Scientist: This site on human NLRP10 mixes greasy side chains, charges and polar backbone. How does a nanobody cover the greasy parts without leaving polar groups buried and unpaired?

The target is: SLVVLQGSAGTGKTTLARKMVLDWATGTLYPGRFDYVFYVSCKEVVLLLESKLEQLLFWCCGDNQAPVTEILRQPERLLFILDGFDELQRPFEEKLKKRGLSPKESLLHLLIRRHTLPTCSLLITTRPLALRNLEPLLKQARHVHILGFSEEERARYFSSYFTDEKQADRAFDIVQKNDILYKACQVPGICWVVCSWLQGQMERGKVVLETPRNSTDIFMAYVSTFLPPDDDGGCSELSRHRVLRSLCSLAAEGIQHQRFLFEEAELRKHNLDGPRLAAFLSSNDYQLGLAIKKFYSFRHISFQDFFHAMSYLVKEDQ

The starting nanobody is: EVQLVESGGGLVQPGGSLRLSCAASGFTFSYYAMAWYRQAPGKGRELVAGITSEGSTSYADSVKGRFTISRDNAKNTLYLQMNSLRPEDTAVYYCAAQRSFYTSWGTPDYWGQGTLVTVSS

Co-folded model of the target and the binder:
């Protein structure tokens, strides 16, 4: 079967996909149904050296000893989770779907179109904006929408986010008194941003007197809290504006080229110091050729979207 | 027993050409990405050219346009055609095999013994 799991940025699609793999591995999800479950991050597919099916399986297993012949003997007992279809990268110059698709994109497209392993099960997560690119590939698909956190789930999230019960109670009380924040926290990614902002304020000994009035203000509150304070005071007005402009520039360039992973050299091109910006950028090491290379991404696609949108305001200010 | 045996090295004048071959045995050649590395005297090994099991190629900037890597999976043989040779191409050239599940060119699983290429005027 094929299921498309769709929801706005930050609604927990990736978290759900990863939890499904863990729950399957522990025997609590789909017991006896699947012999193998493969998690594929569409953002990372561009890093594959080759595009053969067995290489994808080796990559997912992290093991060159994976029994490819045995795995493929019963394809109906396989589940592929293709996470983040909207984050599938491609070269700026190569946008022709009819031909000129990269071999790696062709493999995923063949899986989705049921030309490769047509009896396997597929779960595809995506933002709705990518559906127009995905729908032509689909034959028979069940669509599921993720709507976000219930009121009980929001309360539970705050209780688990903060290690100190008093902090959790204070943070949740602040959010409950602001209807806009409370509704925004139904989106788990926004809920994380809000919790991180409030935790940062409390750790810095600040009293929250004014709360954000919209999603832009929520992200700006986060930015204001976590811009680096280190060297020269780190977050002086001029320094913060420079770092903000650089993040906006990186995000805009990424969106222009449909890129979601950035090399350290690209960060330096934008005058960004990745390690100092851990609040905005996460990193992973990948083995590429003879070298291990560090790649950065925005901690969530919502940050990349936010900074991209903000780039138009920064551009006008120039 | 895995073996990678290079041949075709030798002495050549600047501007000349050489074709290196690497005969592979002891493993399933078609599962491996193959590469040529070189080591000049007093320097570390550097990647010269690589070719995936699917035939996708990559080249060091210093050899682009002059060197061509190719493979023949039926004969378990890797090739490097070297044209317009320069004195700085003088090095021991090594054949290397890397299991192609890696996301990029990493540390090879197997190495050959090397073949010396000398370009002198």

Colleague: Every structure and effect on binding here is a computed prediction, not a measurement. Numbering runs sequentially along each chain, without an antibody scheme, and substitutions are always the binder's.

Scientist: Does Phe101→Gly/Tyr102→Phe, in the CDR3 loop, push affinity up or down?

Colleague: Neither, by prediction. The start has no reliable binding pose, so no contacts can be assigned, and removing a ring and a hydroxyl doesn't change that.

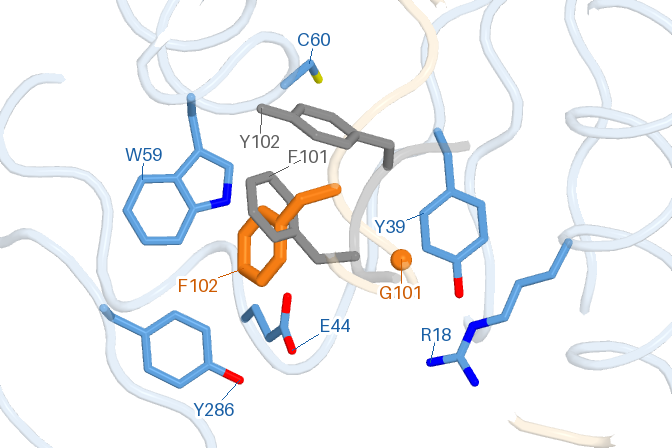
Phe101→Gly/Tyr102→Phe near target Tyr39 and Trp59, with old side chains overlaid in gray, new ones orange and target residues blue. Throughout, dashed lines are the polar contacts of just the one model drawn; a bond that most other predictions lack is treated as absent in the text.

Scientist: Is Thr107→Tyr/Asp109→Arg a weaker or stronger partner than the start?

Colleague: Neither, as modelled. An added ring and a reversed charge leave its placement uncertain.

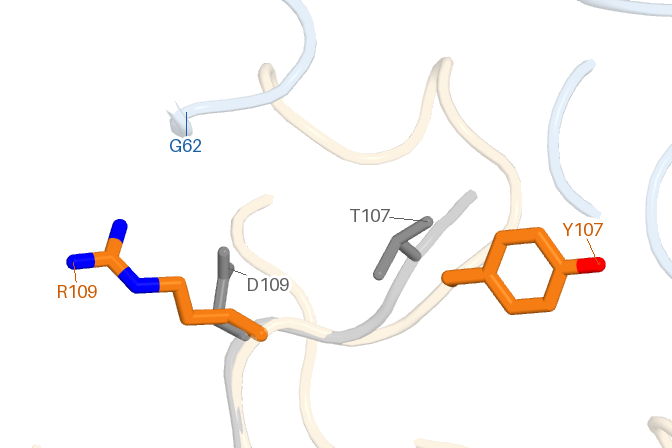
Thr107→Tyr/Asp109→Arg near target Gly62.

Scientist: Is Ser104→Trp/Trp105→Gly/Gly106→Ser predicted to strengthen or weaken binding?

Colleague: Neither. With the tryptophan one position earlier, it fares just as poorly.

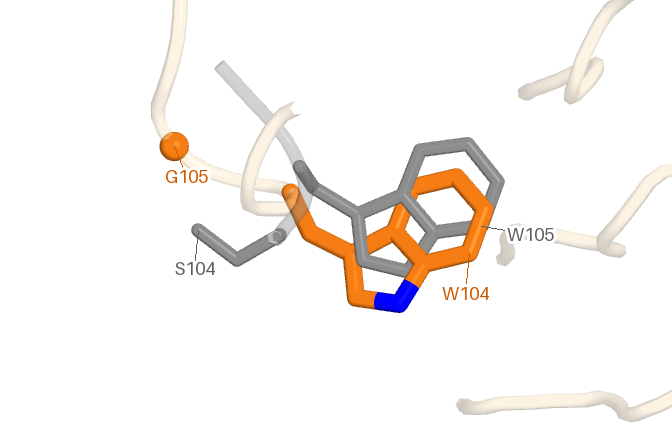
Ser104→Trp/Trp105→Gly, with no target residue near enough to draw.

Scientist: Which way does Thr103→Tyr/Ser104→Thr/Asp109→Arg move affinity?

Colleague: No change is predicted, and there is still no trustworthy pose.

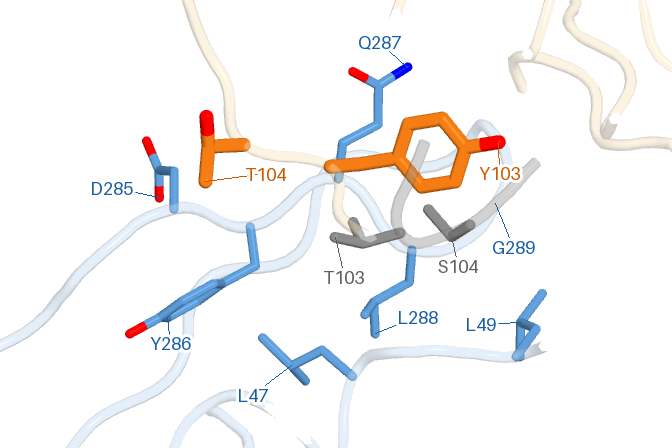
Thr103→Tyr/Ser104→Thr near target Leu47 and Tyr286.

Scientist: Does Glu54→His, in CDR2, make a weaker or stronger partner?

Colleague: An equally poor one, as computed. Removing that charge settles nothing, so the start remains the current lead.

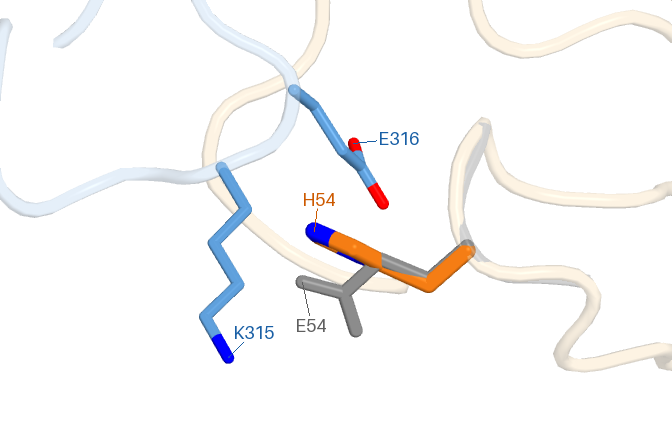
Glu54→His near target Lys315 and Glu316.

Scientist: Should Ser100→Glu/Tyr102→Phe/Thr107→Tyr strengthen or weaken binding?

Colleague: It is predicted to strengthen it greatly, and becomes the current lead. Binder Glu100 forms a salt bridge with target Arg18. Binder Phe102 nestles among target Val40, Glu44, Val45, Leu48, Leu56, Trp59 and Cys60, while binder Tyr107 lies against target Tyr36, Cys61 and Pro67. That largely greasy pocket plausibly suits a ring without a hydroxyl, but Phe102 gives no rescue alongside Gly101 earlier, so credit stays with the trio.

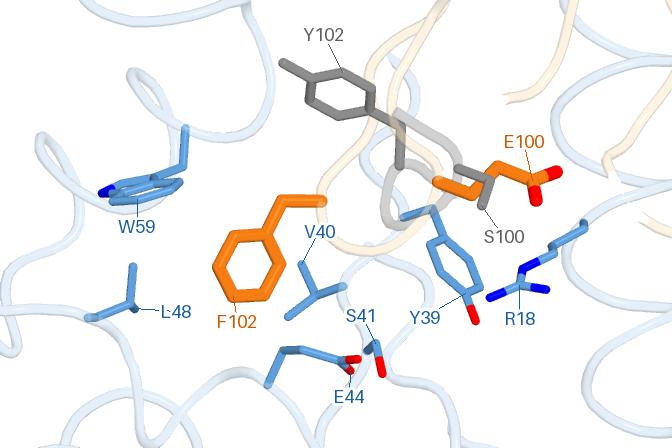
Ser100→Glu/Tyr102→Phe near target Arg18, Val40 and Trp59.

Scientist: Binder Thr103 pairs backbones with target Tyr39, and binder Asp109 grazes target Gly62. Does Thr103→Tyr/Asp109→Arg push affinity up or down?

Colleague: Predicted affinity stays about level, so the pair isn't kept. The tyrosine adds contact with target Val21 and the arginine a salt bridge to target Asp63, but framework contacts with target Ala25, Thr26 and Thr28 disappear, perhaps cancelling the gain.

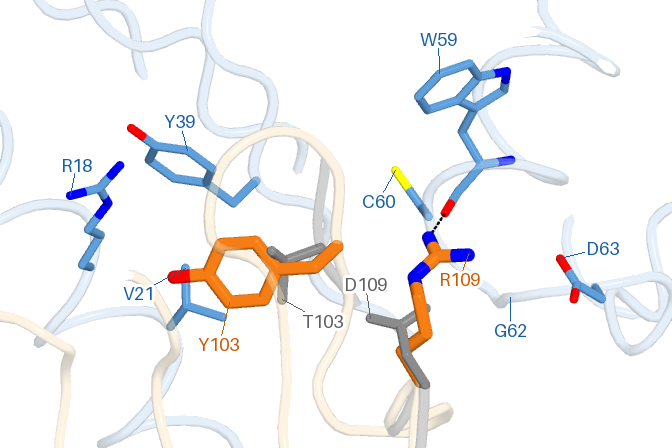
Thr103→Tyr/Asp109→Arg near target Val21, Tyr39 and Asp63.

Scientist: Glu100→Lys reverses the charge facing target Arg18. A weaker or stronger partner?

Colleague: Far weaker, by prediction. The pose shifts, and the lysine instead finds target Glu44 and the Trp59 backbone, while binder Phe101 loses its backbone bond to target Ser41. Repulsion from the arginine probably displaces the loop.

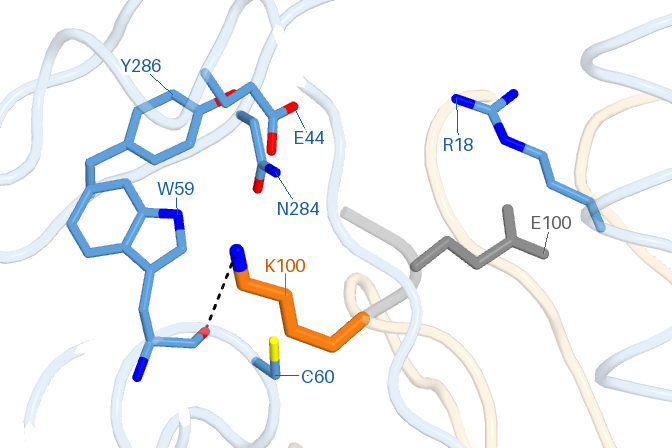
Glu100→Lys near target Arg18, Glu44 and Trp59.

Scientist: Binder Phe101 rests against target Glu44, Trp59 and Tyr286. Is Phe101→Gly predicted to strengthen or weaken binding?

Colleague: To weaken it. The backbone bond to target Ser41 survives, so the lost ring packing is a likely cost. The current lead stands.

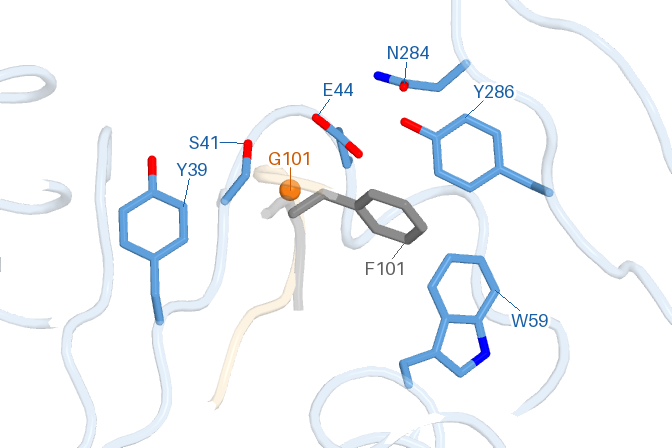
Phe101→Gly near target Ser41, Trp59 and Tyr286.

Scientist: Binder Ser104 hydrogen-bonds to the backbones of target Val37 and Cys60, and touches target Phe38 and Cys60. Does Ser104→Thr move affinity up or down?

Colleague: Slightly up, as modelled, and it is kept. Both bonds persist and packing against target Cys60 drops away, so contacts don't explain the gain. Threonine's branching may favor an extended backbone.

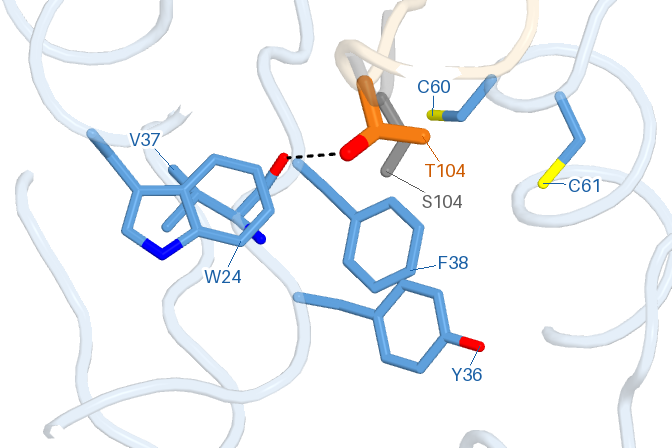
Ser104→Thr near target Val37, Phe38 and Cys60.

Scientist: Binder Ser58 hydrogen-bonds to target Asp23 and Thr26, binder Tyr59 brushes target Thr26 and Thr28, and binder Trp105 covers target Val21, Leu22 and Ala25. Is Ser58→Tyr/Tyr59→Ser/Trp105→Val a weaker or stronger partner?

Colleague: Far weaker, by prediction, with no dependable pose left. Tyrosine may crowd the target helix, and valine may cover too little of it, but the effects can't be separated.

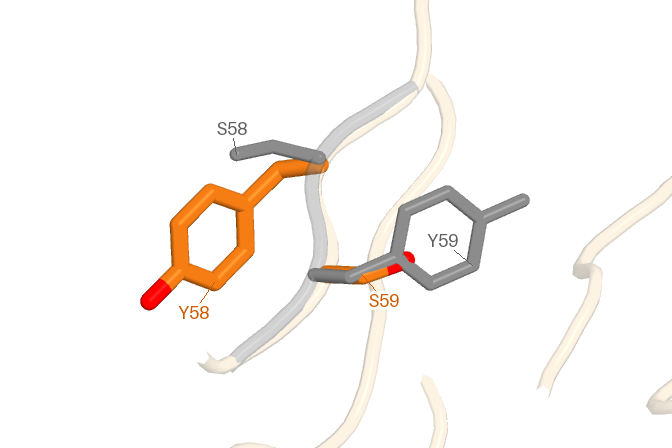
Ser58→Tyr/Tyr59→Ser, with no target residue near enough to draw.

Scientist: Ser58→Gln/Thr104→Val/Trp105→Ile changes two of those helix contacts, plus the threonine bonded to target Val37. Is binding predicted to strengthen or weaken?

Colleague: To weaken greatly, and placement again becomes uncertain. Valine lacks threonine's hydroxyl, which may matter. Both discarded triples also replace binder Ser58 and Trp105, suggesting that at least one is important.

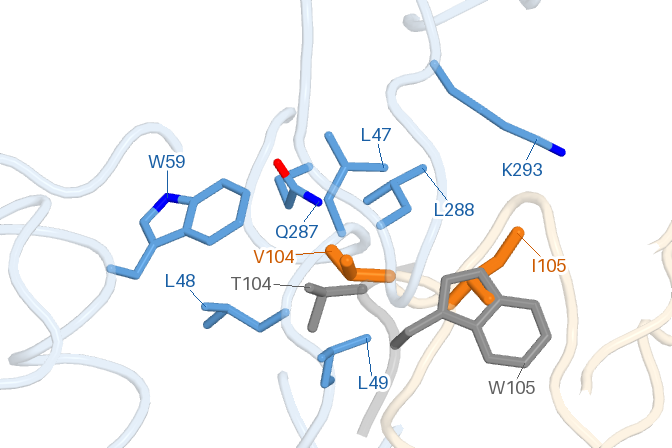
Thr104→Val/Trp105→Ile near target Leu48 and Trp59.

Scientist: Binder Tyr31 bonds to the backbone of target Ser283, and binder Ser56 touches target Lys19; positions 101, 103 and 109 sit as before. Does Tyr31→His/Ser56→Tyr/Phe101→Gly/Thr103→Tyr/Asp109→Arg push affinity up or down?

Colleague: Up, as computed, and all five carry forward. The histidine meets target Ser282, and binder Tyr56 hydrogen-bonds to target Asp23. Binder Tyr103 and Arg109 again reach target Val21 and Asp63, while binder Glu54 trades its salt bridge with target Arg18 for a bond to target Thr15. The glycine is harmful alone, so its companions presumably offset or remove that cost.

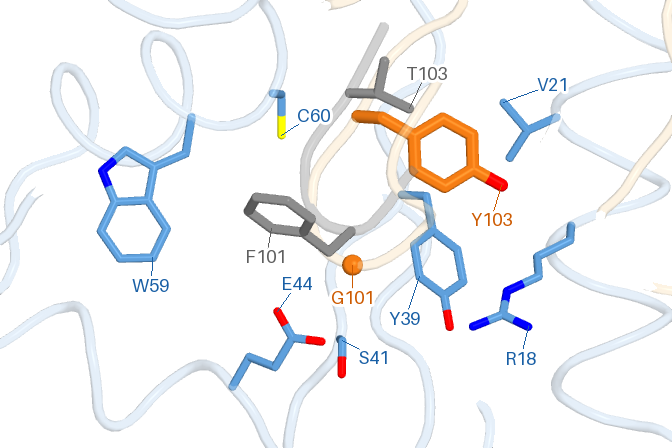
Phe101→Gly/Thr103→Tyr near target Val21, Tyr39 and Ser41.

Scientist: Binder Tyr56 now lies against target Lys19 and Asp23, and binder Gly106 has no lasting contact. Is Tyr56→Ser/Gly106→Asn a weaker or stronger partner?

Colleague: Stronger, by prediction, making it the current lead. The asparagine sits against target Trp24 and Tyr36 and bonds to the backbone of target Asp35. The serine gives up target Asp23, but the backbone of binder Thr57 gains a bond to target Lys19. Either substitution could be responsible.

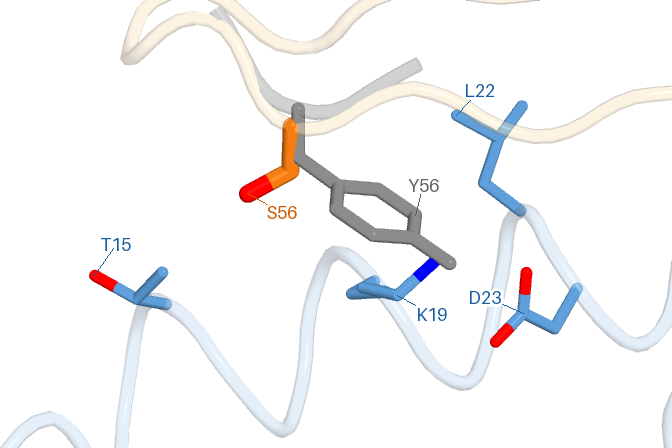
Tyr56→Ser near target Lys19 and Asp23.

Scientist: Binder Ala33 has no regular target partner, and binder Ser56 touches target Lys19. Is Ala33→Ser/Ser56→Tyr predicted to strengthen or weaken binding?

Colleague: To weaken it slightly. Binder Ser33 stays out of contact. The tyrosine regains target Asp23, but binder Thr57 loses its bond and binder Thr52 leaves target Arg18. A small residue at 56 may let CDR2 seat better.

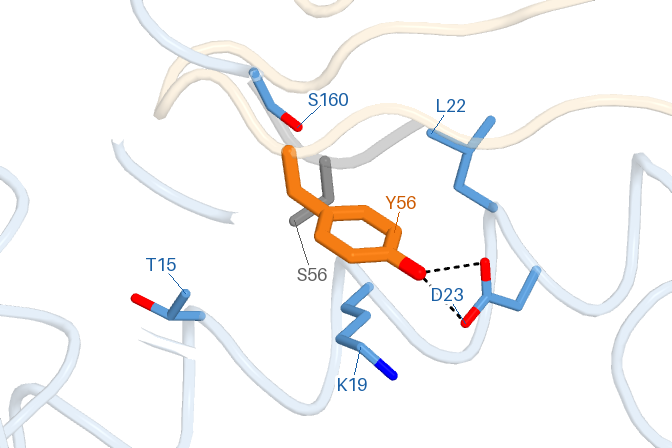
Ser56→Tyr near target Lys19, Leu22 and Asp23.

Scientist: Binder His31 touches target Ser282 and bonds to target Arg299, which binder Ser30 only skims; binder Gln98 makes no consistent contact. Does Ser30→Asp/His31→Asn/Gln98→Lys send affinity up or down?

Colleague: Down, as modelled. The asparagine bonds to target Asn284 and the Ser283 backbone instead, and neither new charge finds a steady target partner. Losing the arginine bond may contribute.

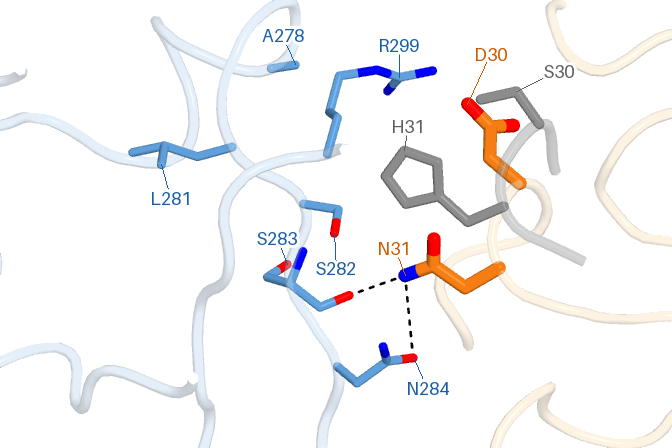
Ser30→Asp/His31→Asn near target Ser283, Asn284 and Arg299.

Scientist: Binder Arg99 leans on target Tyr286, and binder Tyr107 on target Cys61 and Pro67. Is His31→Asn/Arg99→Tyr/Tyr107→Phe, which also replaces that histidine, a weaker or stronger partner?

Colleague: Neither, by prediction, so it isn't adopted. The asparagine makes only glancing contact, the phenylalanine preserves the packing, and binder Tyr99 hydrogen-bonds to target Glu44 and Tyr286. Gains and losses may balance.

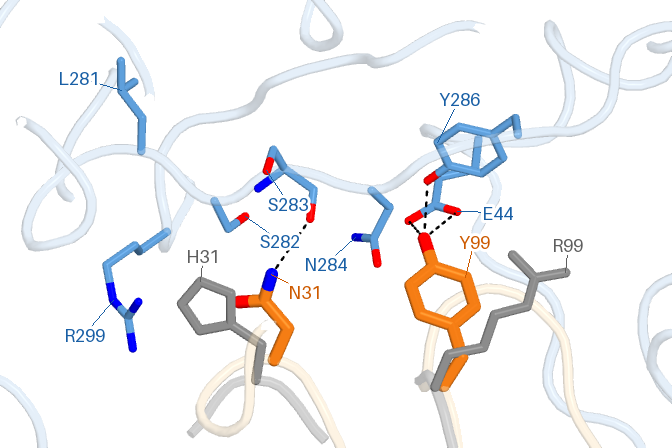
His31→Asn/Arg99→Tyr near target Glu44, Tyr286 and Arg299.

Scientist: From the same starting contacts, is His31→Asn/Tyr107→Phe predicted to strengthen or weaken binding?

Colleague: To weaken it slightly. The phenylalanine keeps its packing and adds target Tyr36, while the asparagine loses the bond to target Arg299, the likelier cost. By comparison, binder Tyr99 seems to compensate a little in the previous trial.

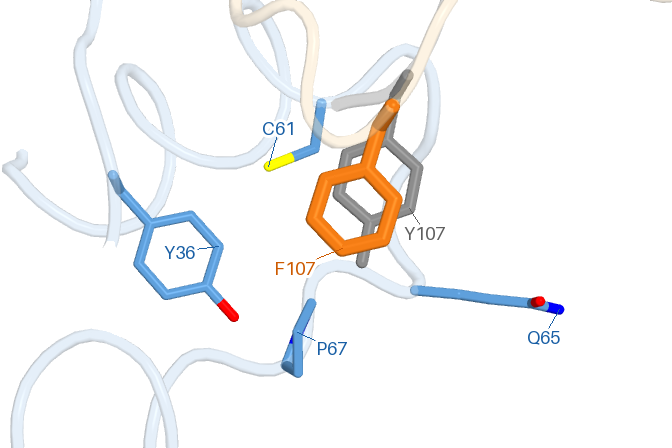
Tyr107→Phe near target Tyr36, Cys61 and Pro67.

Scientist: Which design comes out best overall?

Colleague: The one reached with Tyr56→Ser/Gly106→Asn, confidently placed and predicted to bind far better than the start. It carries Tyr31→His/Ser100→Glu/Phe101→Gly/Tyr102→Phe/Thr103→Tyr/Ser104→Thr/Gly106→Asn/Thr107→Tyr/Asp109→Arg.

Its sequence is: EVQLVESGGGLVQPGGSLRLSCAASGFTFSHYAMAWYRQAPGKGRELVAGITSEGSTSYADSVKGRFTISRDNAKNTLYLQMNSLRPEDTAVYYCAAQREGFYTWNYPRYWGQGTLVTVSS

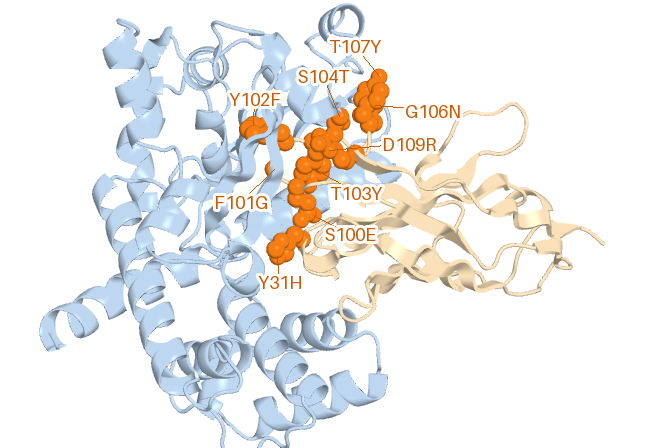
The final complex, with the target pale blue, the binder pale orange and side chains differing from the start as orange spheres.

Scientist: So what does this target want from a binder?

Colleague: The predictions favor a CDR3 whose backbone at 101 and 103 pairs with the target strand at Ser41 and Tyr39. Around that, they favor an acid at 100 facing target Arg18, phenylalanine at 102 in the greasy pocket, threonine at 104, and aromatic rings at 103, 105 and 107. Binder Asn106 and His31 supply hydrogen bonds, and small serines at 56 and 58 fit against the target helix. Most of these preferences come from grouped substitutions, so they are tentative individually. The predictions argue against lysine at 100, removing the ring at 101 on its own, and enlarging 58 while shrinking 105.